Variants of a minibinder against the RNA polymerase subunit RPABC3

The surface this binder covers is a stretch of β-strands with neighbouring loops and helical residues, mixing aromatic, aliphatic and charged side chains. It belongs to RPABC3 from Dothideomycetes, a subunit shared by RNA polymerases I, II and III.

Target sequence: MADATLFDDTFTLTSLNNQKYDRVSRVTGTSTDSSTILSLDINHEIYPVAVGETLQVVLASTLNLDGTKEDVSKGWREKTNEENSLADMFDYVCWGKVYRFEEGEGENIKVYVSFGGLLLYLEGPYKKLTPLRIDYVYLLIKK

Starting binder, 94 residues: GVEITVYEDEDGNLVIEAEFEEPLGDDYMLQADLLIGDKVRPRFLRKEDDENKYTLTIPKTDDEVKIVTMGYRDSDDLPVKINYENLELKSASQ

In silico complex, binder last:
């Protein structure tokens, strides 16, 4: 079976900027081993978070548990394919695209992902981020 | 811009239509991230035979439904956010 998970880590939130004008918070966090930094735009009215909480953050190429490619052109109207899918395990699921990579310091790289205009930024070791490509991904988040 | 129309069909399903003043072009995929109950999930609006109208049908539900974000990617594969206020499309049943 193909493994659809491209990135999976847990982050402790270290700051939260509640911009009152757009209902979106920019949160930052660090991974448990402190190797990876996250900056994430999230709608705090819909998914409230606080400094000190932990979030599991996953990027996946498909929601199918067997890793097979999704056929979005035909399947989404008949029923939600999210039942018995990876999405069942998460609270907040978005679809977006990895659109940029940049060199960081040392062996770090910076990865930029956009979900409907909201940003996910990751900076960490090349080894942890190398499965990510310029391609479409799901973002899956839970507490 | 874009005009968003929401209605219930004969079966009680929630229908979301987005009609643009200009066609978005071939192969554009219009995405809406929806709050359904207490979960946020991506949905995709399907282009109708009319090139400037996109439609999504959400099966009948008692859950609250709101649009969290809506957007697409242009011909250069850059994200374009559709700016509008978060709209409550359906209030939760009691």
């Amino acid at each position: 079976m193909a493994d659809a998970t491209l990135f999976d880590d847990t982050f402790t939130l270290t700051s939260l900027n509640n911009q009152k004008y757009d209902r979106v918070s920019r949160v930052t966090g660090t991974s448990t081993d402190s190797s990876t930094i996250l900056s994430l735009d999230i709608n705090h009215e819909i998914y409230p978070v606080a400094v000190g909480e932990t979030l599991q953050v996953v990027l996946a190429s498909t929601l199918n548990l067997d890793g097979t490619k999704e056929d979005v052109s035909k399947g989404w109207r008949e029923k939600t394919n999210e039942e018995n899918s990876l999405a069942d395990m998460f609270d907040y699921v978005c679809w977006g695209k990895v659109y940029r990579f940049e060199e960081g310091e040392g062996e770090n790289i910076k990865v930029y992902v956009s979900f409907g205009g909201l940003l996910l930024y990751l900076e960490g070791p090349y080894k942890k981020l190398t499965p990510l490509r310029i391609d479409y991904v799901y973002l899956l988040i839970k507490k | 811009g874009v005009e968003i129309t929401v209605y219930e069909d004969e079966d009680g399903n929630l229908v979301i239509e987005a009609e643009f003043e200009e066609p978005l072009g071939d192969d554009y995929m219009l995405q809406a991230d929806l709050l359904i109950g207490d979960k946020v999930r991506p949905r995709f609006l399907r282009k109708e035979d009319d090139e400037n109208k996109y439609t999504l049908t959400i099966p009948k539900t008692d859950d609250e439904v709101k649009i969290v974000t809506m957007g697409y990617r242009d011909s250069d594969d850059l994200p374009v956010k559709i700016n509008y206020e978060n709209l409550e499309l359906k209030s939760a049943s009691q």

All structures and outcomes here are computed, and none has been checked by experiment. Each mutant is made from the best design so far, called the baseline, and compared with it.

The first edit is Arg41→Ser, in binder strand 4. The starting design has no reliably modelled position on the target, so the arginine's partners are unknown. Swapped into the baseline, serine impairs predicted binding. The mutant cannot be placed reliably either, leaving no contacts to explain the drop.

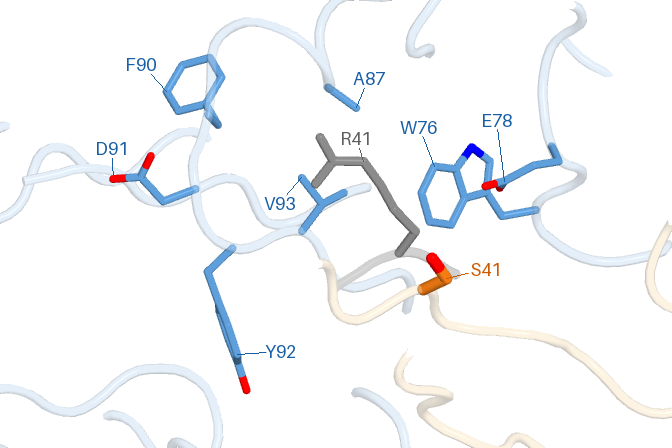
Arg41→Ser near target Ala87, Phe90 and Val93, with the old side chain gray, the new one orange and target residues blue. Throughout, dashed lines are the polar contacts of just the one model drawn; some don't hold up in repeat predictions, and the text doesn't count them.

Arg41→Ala trims the same arginine to a methyl group. Versus the baseline, this mutant is predicted to bind worse. Its placement is again uncertain, but the two small replacements suggest that arginine's length or charge matters.

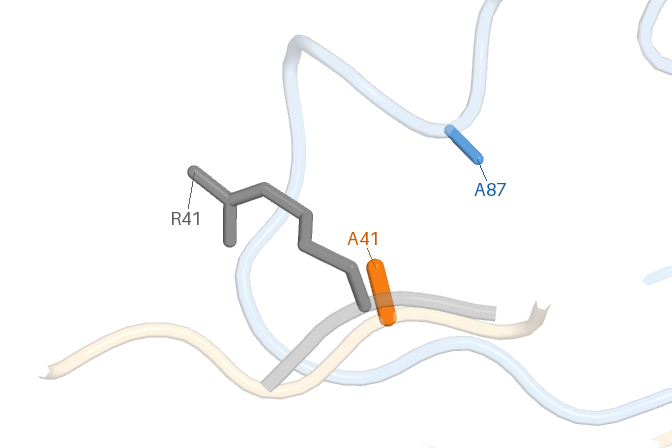
Arg41→Ala near target Ala87, with the old binder laid onto the new pose.

Thr69→Ser removes a methyl group from a binder strand 6 residue whose contacts are likewise unknown. Modelled engagement with the target intensifies, and this mutant becomes the baseline. The binder now takes a defined position, with its Ser69 against target Leu118. Threonine's branch may have hindered a close approach.

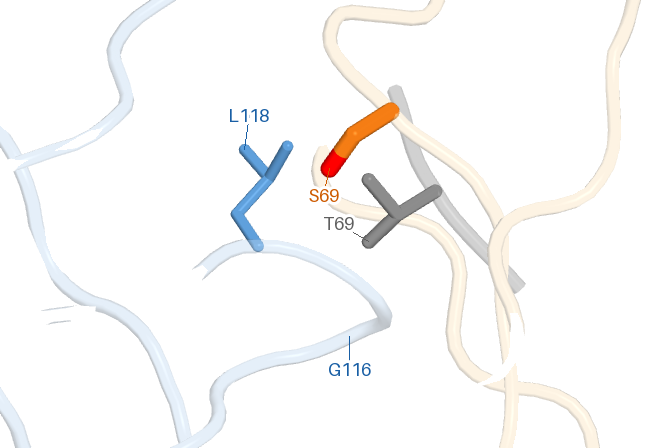
Thr69→Ser beside target Gly116 and Leu118.

Pro42→Met replaces a strand 4 proline that rests on target Val93, Cys94 and Trp95. Under this edit, predicted affinity moves sharply downward. The complex loses its defined arrangement, perhaps because the compact ring fits where a long, flexible chain cannot.

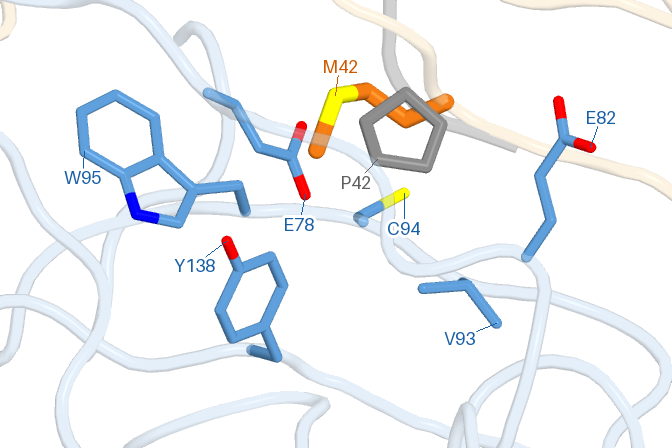
Pro42→Met with target Val93, Cys94, Trp95 and Tyr138.

Asn86→Ser shortens a binder loop residue that lies against target Arg23 and hydrogen-bonds to it. Introducing serine leaves computed affinity about unchanged, and the edit is not kept. Serine only grazes Arg23, while binder Asp77 picks up target Tyr99. The loop's hydrogen bond seems to be worth little.

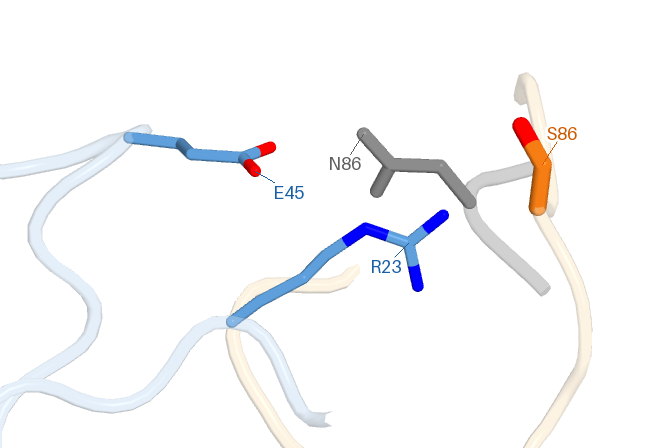
Asn86→Ser near target Arg23 and Glu45.

Arg41→Trp replaces an arginine now seen to touch target Glu82, Ala87 and Val93 and to hydrogen-bond to the backbone of Ala87 and Phe90. Swapped into the baseline, tryptophan severely impairs predicted binding. No dependable placement remains. Since small residues also fall short, the position probably needs arginine's flexible reach and hydrogen-bond donors, which bulk alone cannot replace.

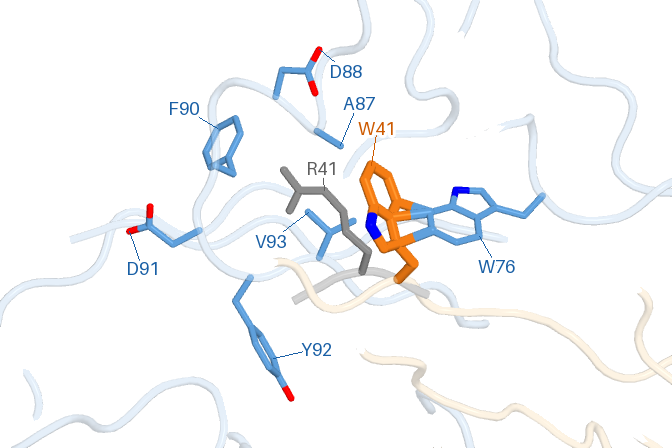
Arg41→Trp among target Ala87, Phe90, Asp91 and Val93.

Arg73→Phe changes a strand 6 residue that contacts target Lys97 and Tyr136 and hydrogen-bonds to the Gly75 backbone. Versus the baseline, the mutant is predicted to bind better, and it is carried forward. Phenylalanine lies on target Lys97 and Ser114. Binder Met29 gains target Trp95 and Tyr136, and binder Asp33 bonds to the Trp95 backbone. Removing a positive charge beside a lysine plausibly helps, as may a ring against its hydrocarbon stem.

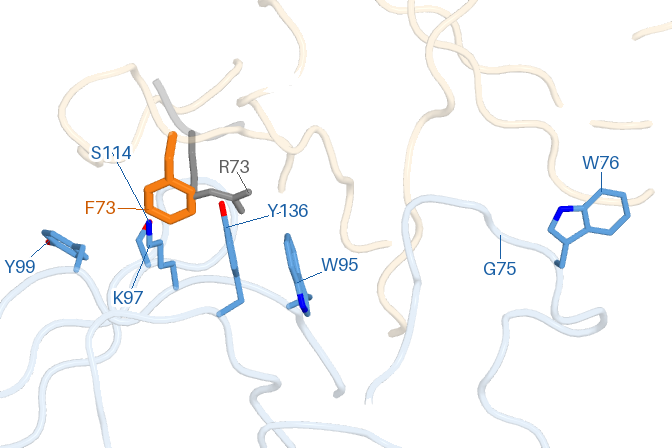
Arg73→Phe with target Gly75, Lys97, Ser114 and Tyr136.

Asp77→Trp, in binder strand 7, replaces a salt-bridge partner of target Lys97. Modelled engagement fades. Tryptophan still touches the lysine but cannot pair with its charge, a likely cause of the decline. The salt bridge from binder Lys81 to target Asp22 also disappears, as does binder Phe44's contact with target Val72.

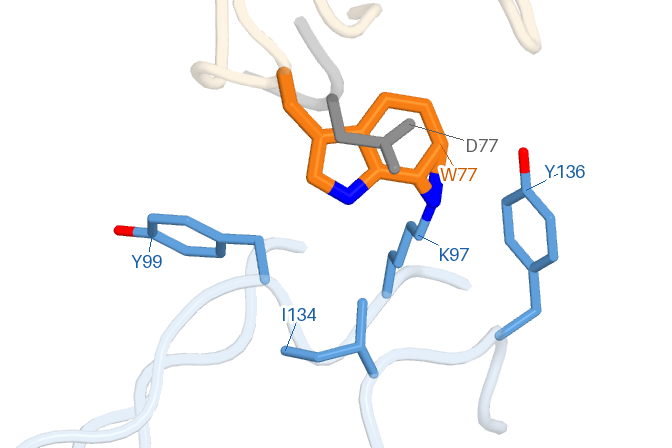
Asp77→Trp near target Lys97 and Tyr99.

Leu45→Phe alters a binder loop residue with no lasting target contact. Under this edit, predicted affinity moves upward, and the phenylalanine joins the baseline. It only brushes target Gly75, so the contacts do not explain the gain.

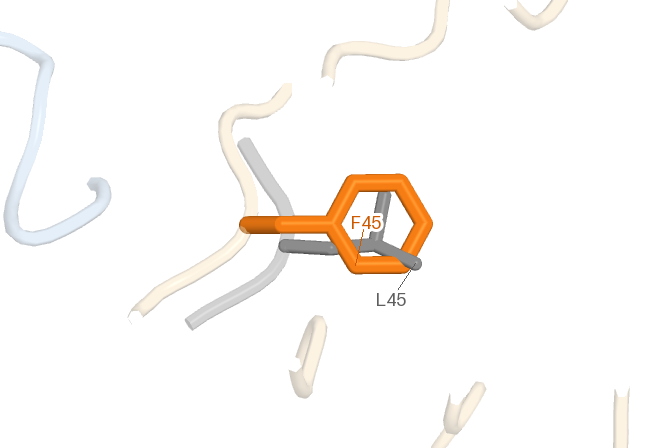
Leu45→Phe, with no target residue close enough to draw.

Asp33→Asn and Leu35→Ala come together in binder strand 3. The aspartate touches target Cys94 and bonds to the Trp95 backbone, while the leucine meets target Ile46. Introducing the pair raises computed affinity, and both are kept. Each position retains its partners. Binder Gln31 gains a hydrogen bond to the target Gly116 backbone and binder Arg41 a backbone pairing with target Val93, although binder Asp77 loses its salt bridge. A neutral amide may suit the target backbone, or alanine may allow a closer fit, but neither edit can be credited alone.

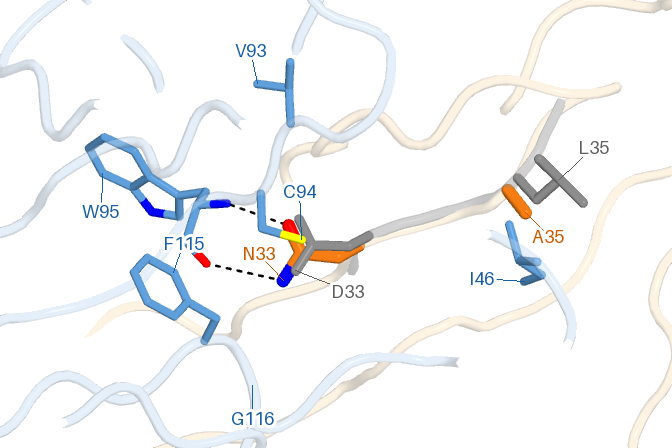
Asp33→Asn and Leu35→Ala with target Ile46, Cys94 and Trp95.

Pro42→Ile puts a branched chain where the binder's proline contacts target Val93, Cys94, Trp95 and Tyr138. Swapped into the baseline, it greatly impairs predicted binding. Isoleucine keeps only Tyr138, and binder Val40 loses its backbone hydrogen bonds to target Asp91 and Val93. Despite new contacts elsewhere, the pairing of strands appears to be disrupted.

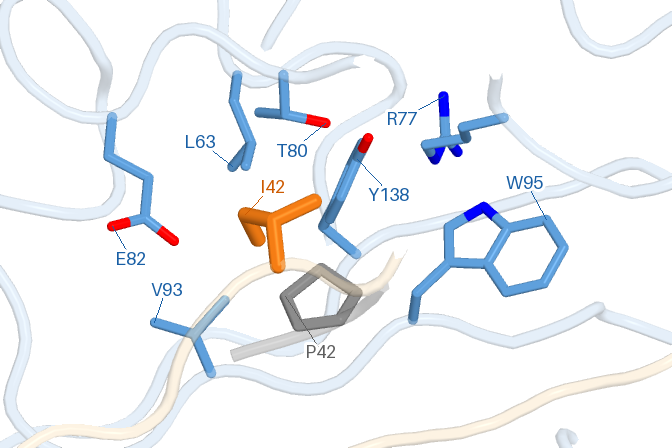
Pro42→Ile near target Val93, Trp95 and Tyr138.

Pro59→Tyr edits a binder loop position that makes no consistent contact. Modelled engagement remains about steady, and the baseline stands. Tyrosine finds no stable partner either, suggesting that this position lies outside the working interface.

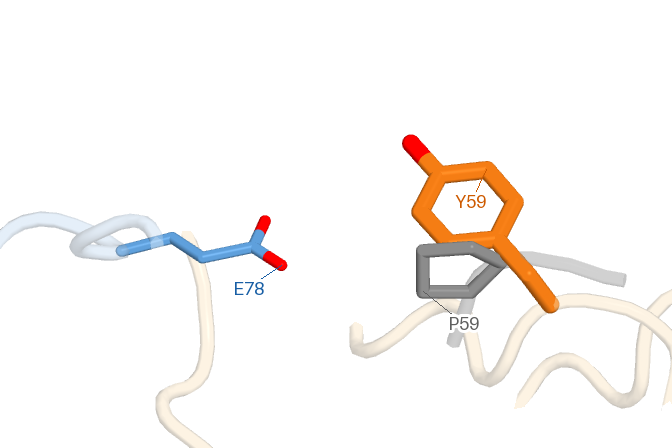
Pro59→Tyr with target Glu78.

Arg43→Tyr replaces a strand 4 residue that only skims target Trp76. Under this edit, predicted affinity moves downward. Tyrosine touches Trp76 just as lightly, so the cost may be indirect: binder Met29 loses target Tyr136 and binder Gln31 loses target Gly116, even as binder Asp77 recovers its salt bridge.

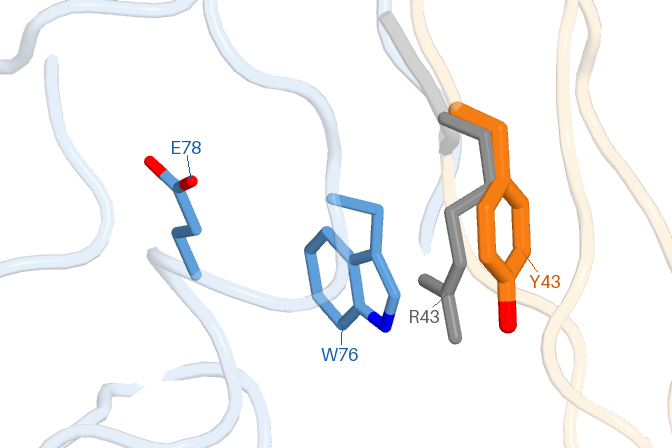
Arg43→Tyr beside target Trp76 and Glu78.

Lys66→His changes a binder strand 6 residue with no regular partner on the target. Introducing histidine leaves expected affinity essentially unchanged, and lysine stays. Histidine also makes no lasting contact, which fits the neutral result.

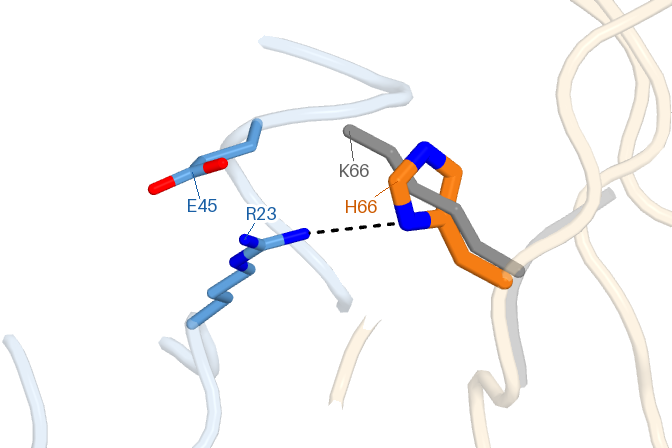
Lys66→His near target Arg23 and Glu45.

Pro79→Tyr, in binder strand 7, replaces a proline lying on target Tyr99 and Ser114. Swapped into the baseline, tyrosine boosts predicted binding and is retained. It meets target Gly116, which binder Gln31 gives up. Binder Phe73 extends onto target Trp95 and Gly96, and binder Lys39 reaches target Asp91. Glycine leaves backbone exposed for a flat ring to cover, which may explain the gain along with these wider shifts.

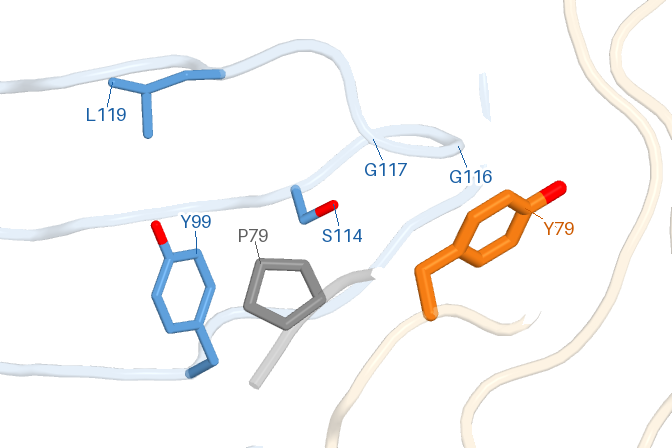
Pro79→Tyr with target Tyr99, Ser114 and Gly116.

Phe44→Val shrinks a strand 4 residue nestled against target Val72, Trp95 and Tyr138. Versus the baseline, the mutant is predicted to bind far worse. Valine makes only glancing contact with target Val72, Gly75 and Trp76, and seems too short to reach the aromatic residues.

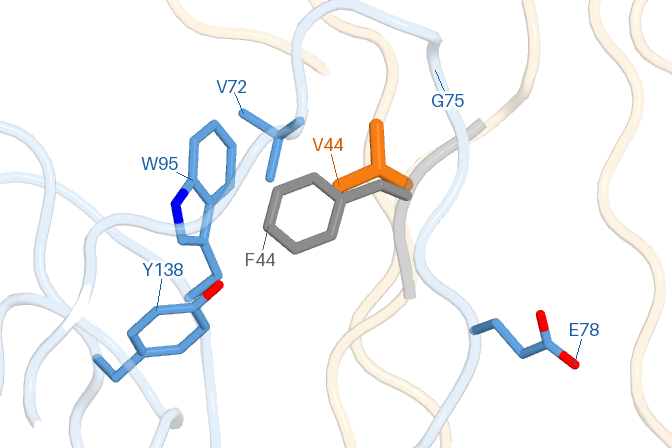
Phe44→Val among target Val72, Trp95 and Tyr138.

Pro42→Gln places a polar chain where the binder's proline currently touches target Val93 and Tyr138. Modelled engagement fades steeply. The binder can no longer be positioned with confidence. Taken with methionine and isoleucine, this points to a need for proline's particular shape and backbone restraint.

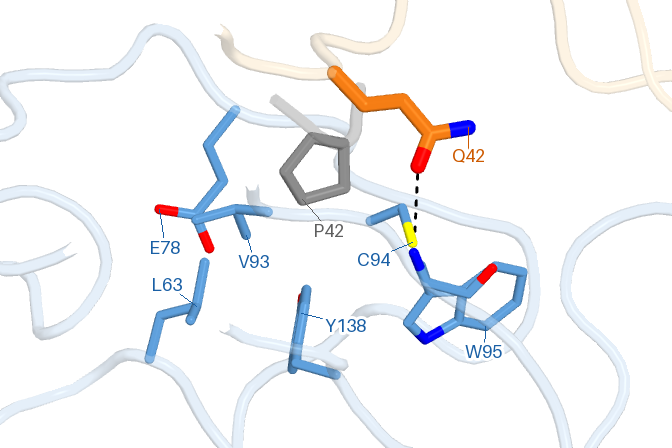
Pro42→Gln near target Val93, Trp95 and Tyr138.

Phe44→Met exchanges the binder ring that contacts target Val72, Trp95 and Tyr138 for a flexible hydrophobic chain. Under this edit, predicted affinity moves downward. Methionine holds Val72 and Trp95 and adds target Gly75 and Trp76, but misses Tyr138, and binder Arg41 loses its salt bridge to target Glu82. The penalty is smaller than with valine, suggesting that hydrophobic length partly substitutes for the ring.

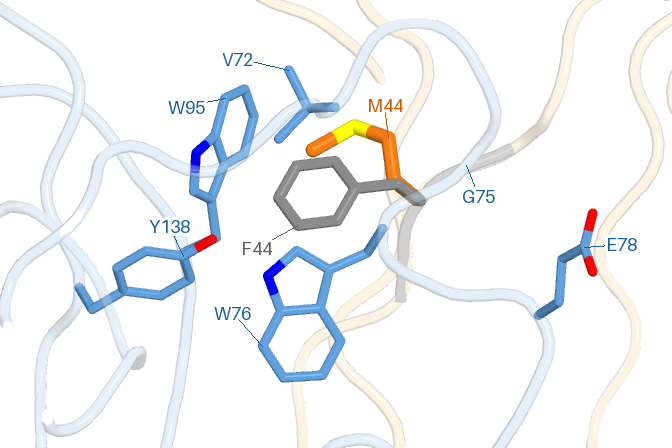
Phe44→Met with target Val72, Trp76, Trp95 and Tyr138.

The best design overall is the Pro79→Tyr mutant, which also carries Asp33→Asn, Leu35→Ala, Leu45→Phe, Thr69→Ser and Arg73→Phe. It ranks far above the start in predicted binding, and its interface is modelled with confidence.

Final sequence: GVEITVYEDEDGNLVIEAEFEEPLGDDYMLQANLAIGDKVRPRFFRKEDDENKYTLTIPKTDDEVKIVSMGYFDSDDLYVKINYENLELKSASQ

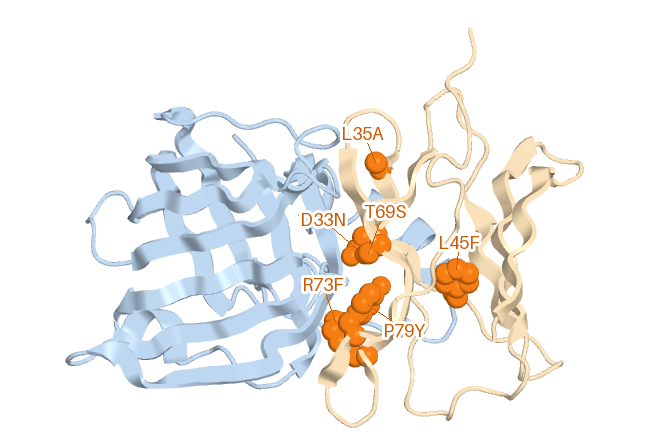
The whole final complex, with the target pale blue, the binder pale orange and side chains that differ from the start as orange spheres.

The predictions favor a binder whose strand 4 pairs with the target backbone at Asp91 and Val93, through binder Val40 and Arg41. Arginine suits position 41, where it bridges to target Glu82 and bonds to the backbone of Ala87, Phe90 and Asp91. Proline is preferred at binder position 42, and phenylalanine at 44, against target Val72, Trp95 and Tyr138.

Around this core, the models favor aromatic rings at binder positions 73 and 79, facing target Lys97 and Gly116 respectively, with a small serine at 69 and an aspartate at 77 to meet that lysine's charge. Binder Asn33 and Ala35 are supported only as a pair, and Arg43 and Phe45 are preferred without a clear contact to explain why. The edits at binder positions 59, 66 and 86 make little predicted difference. The changes the predictions most disfavor are replacing the proline at 42, shrinking the ring at 44 to valine, and trading the arginine at 41 for tryptophan.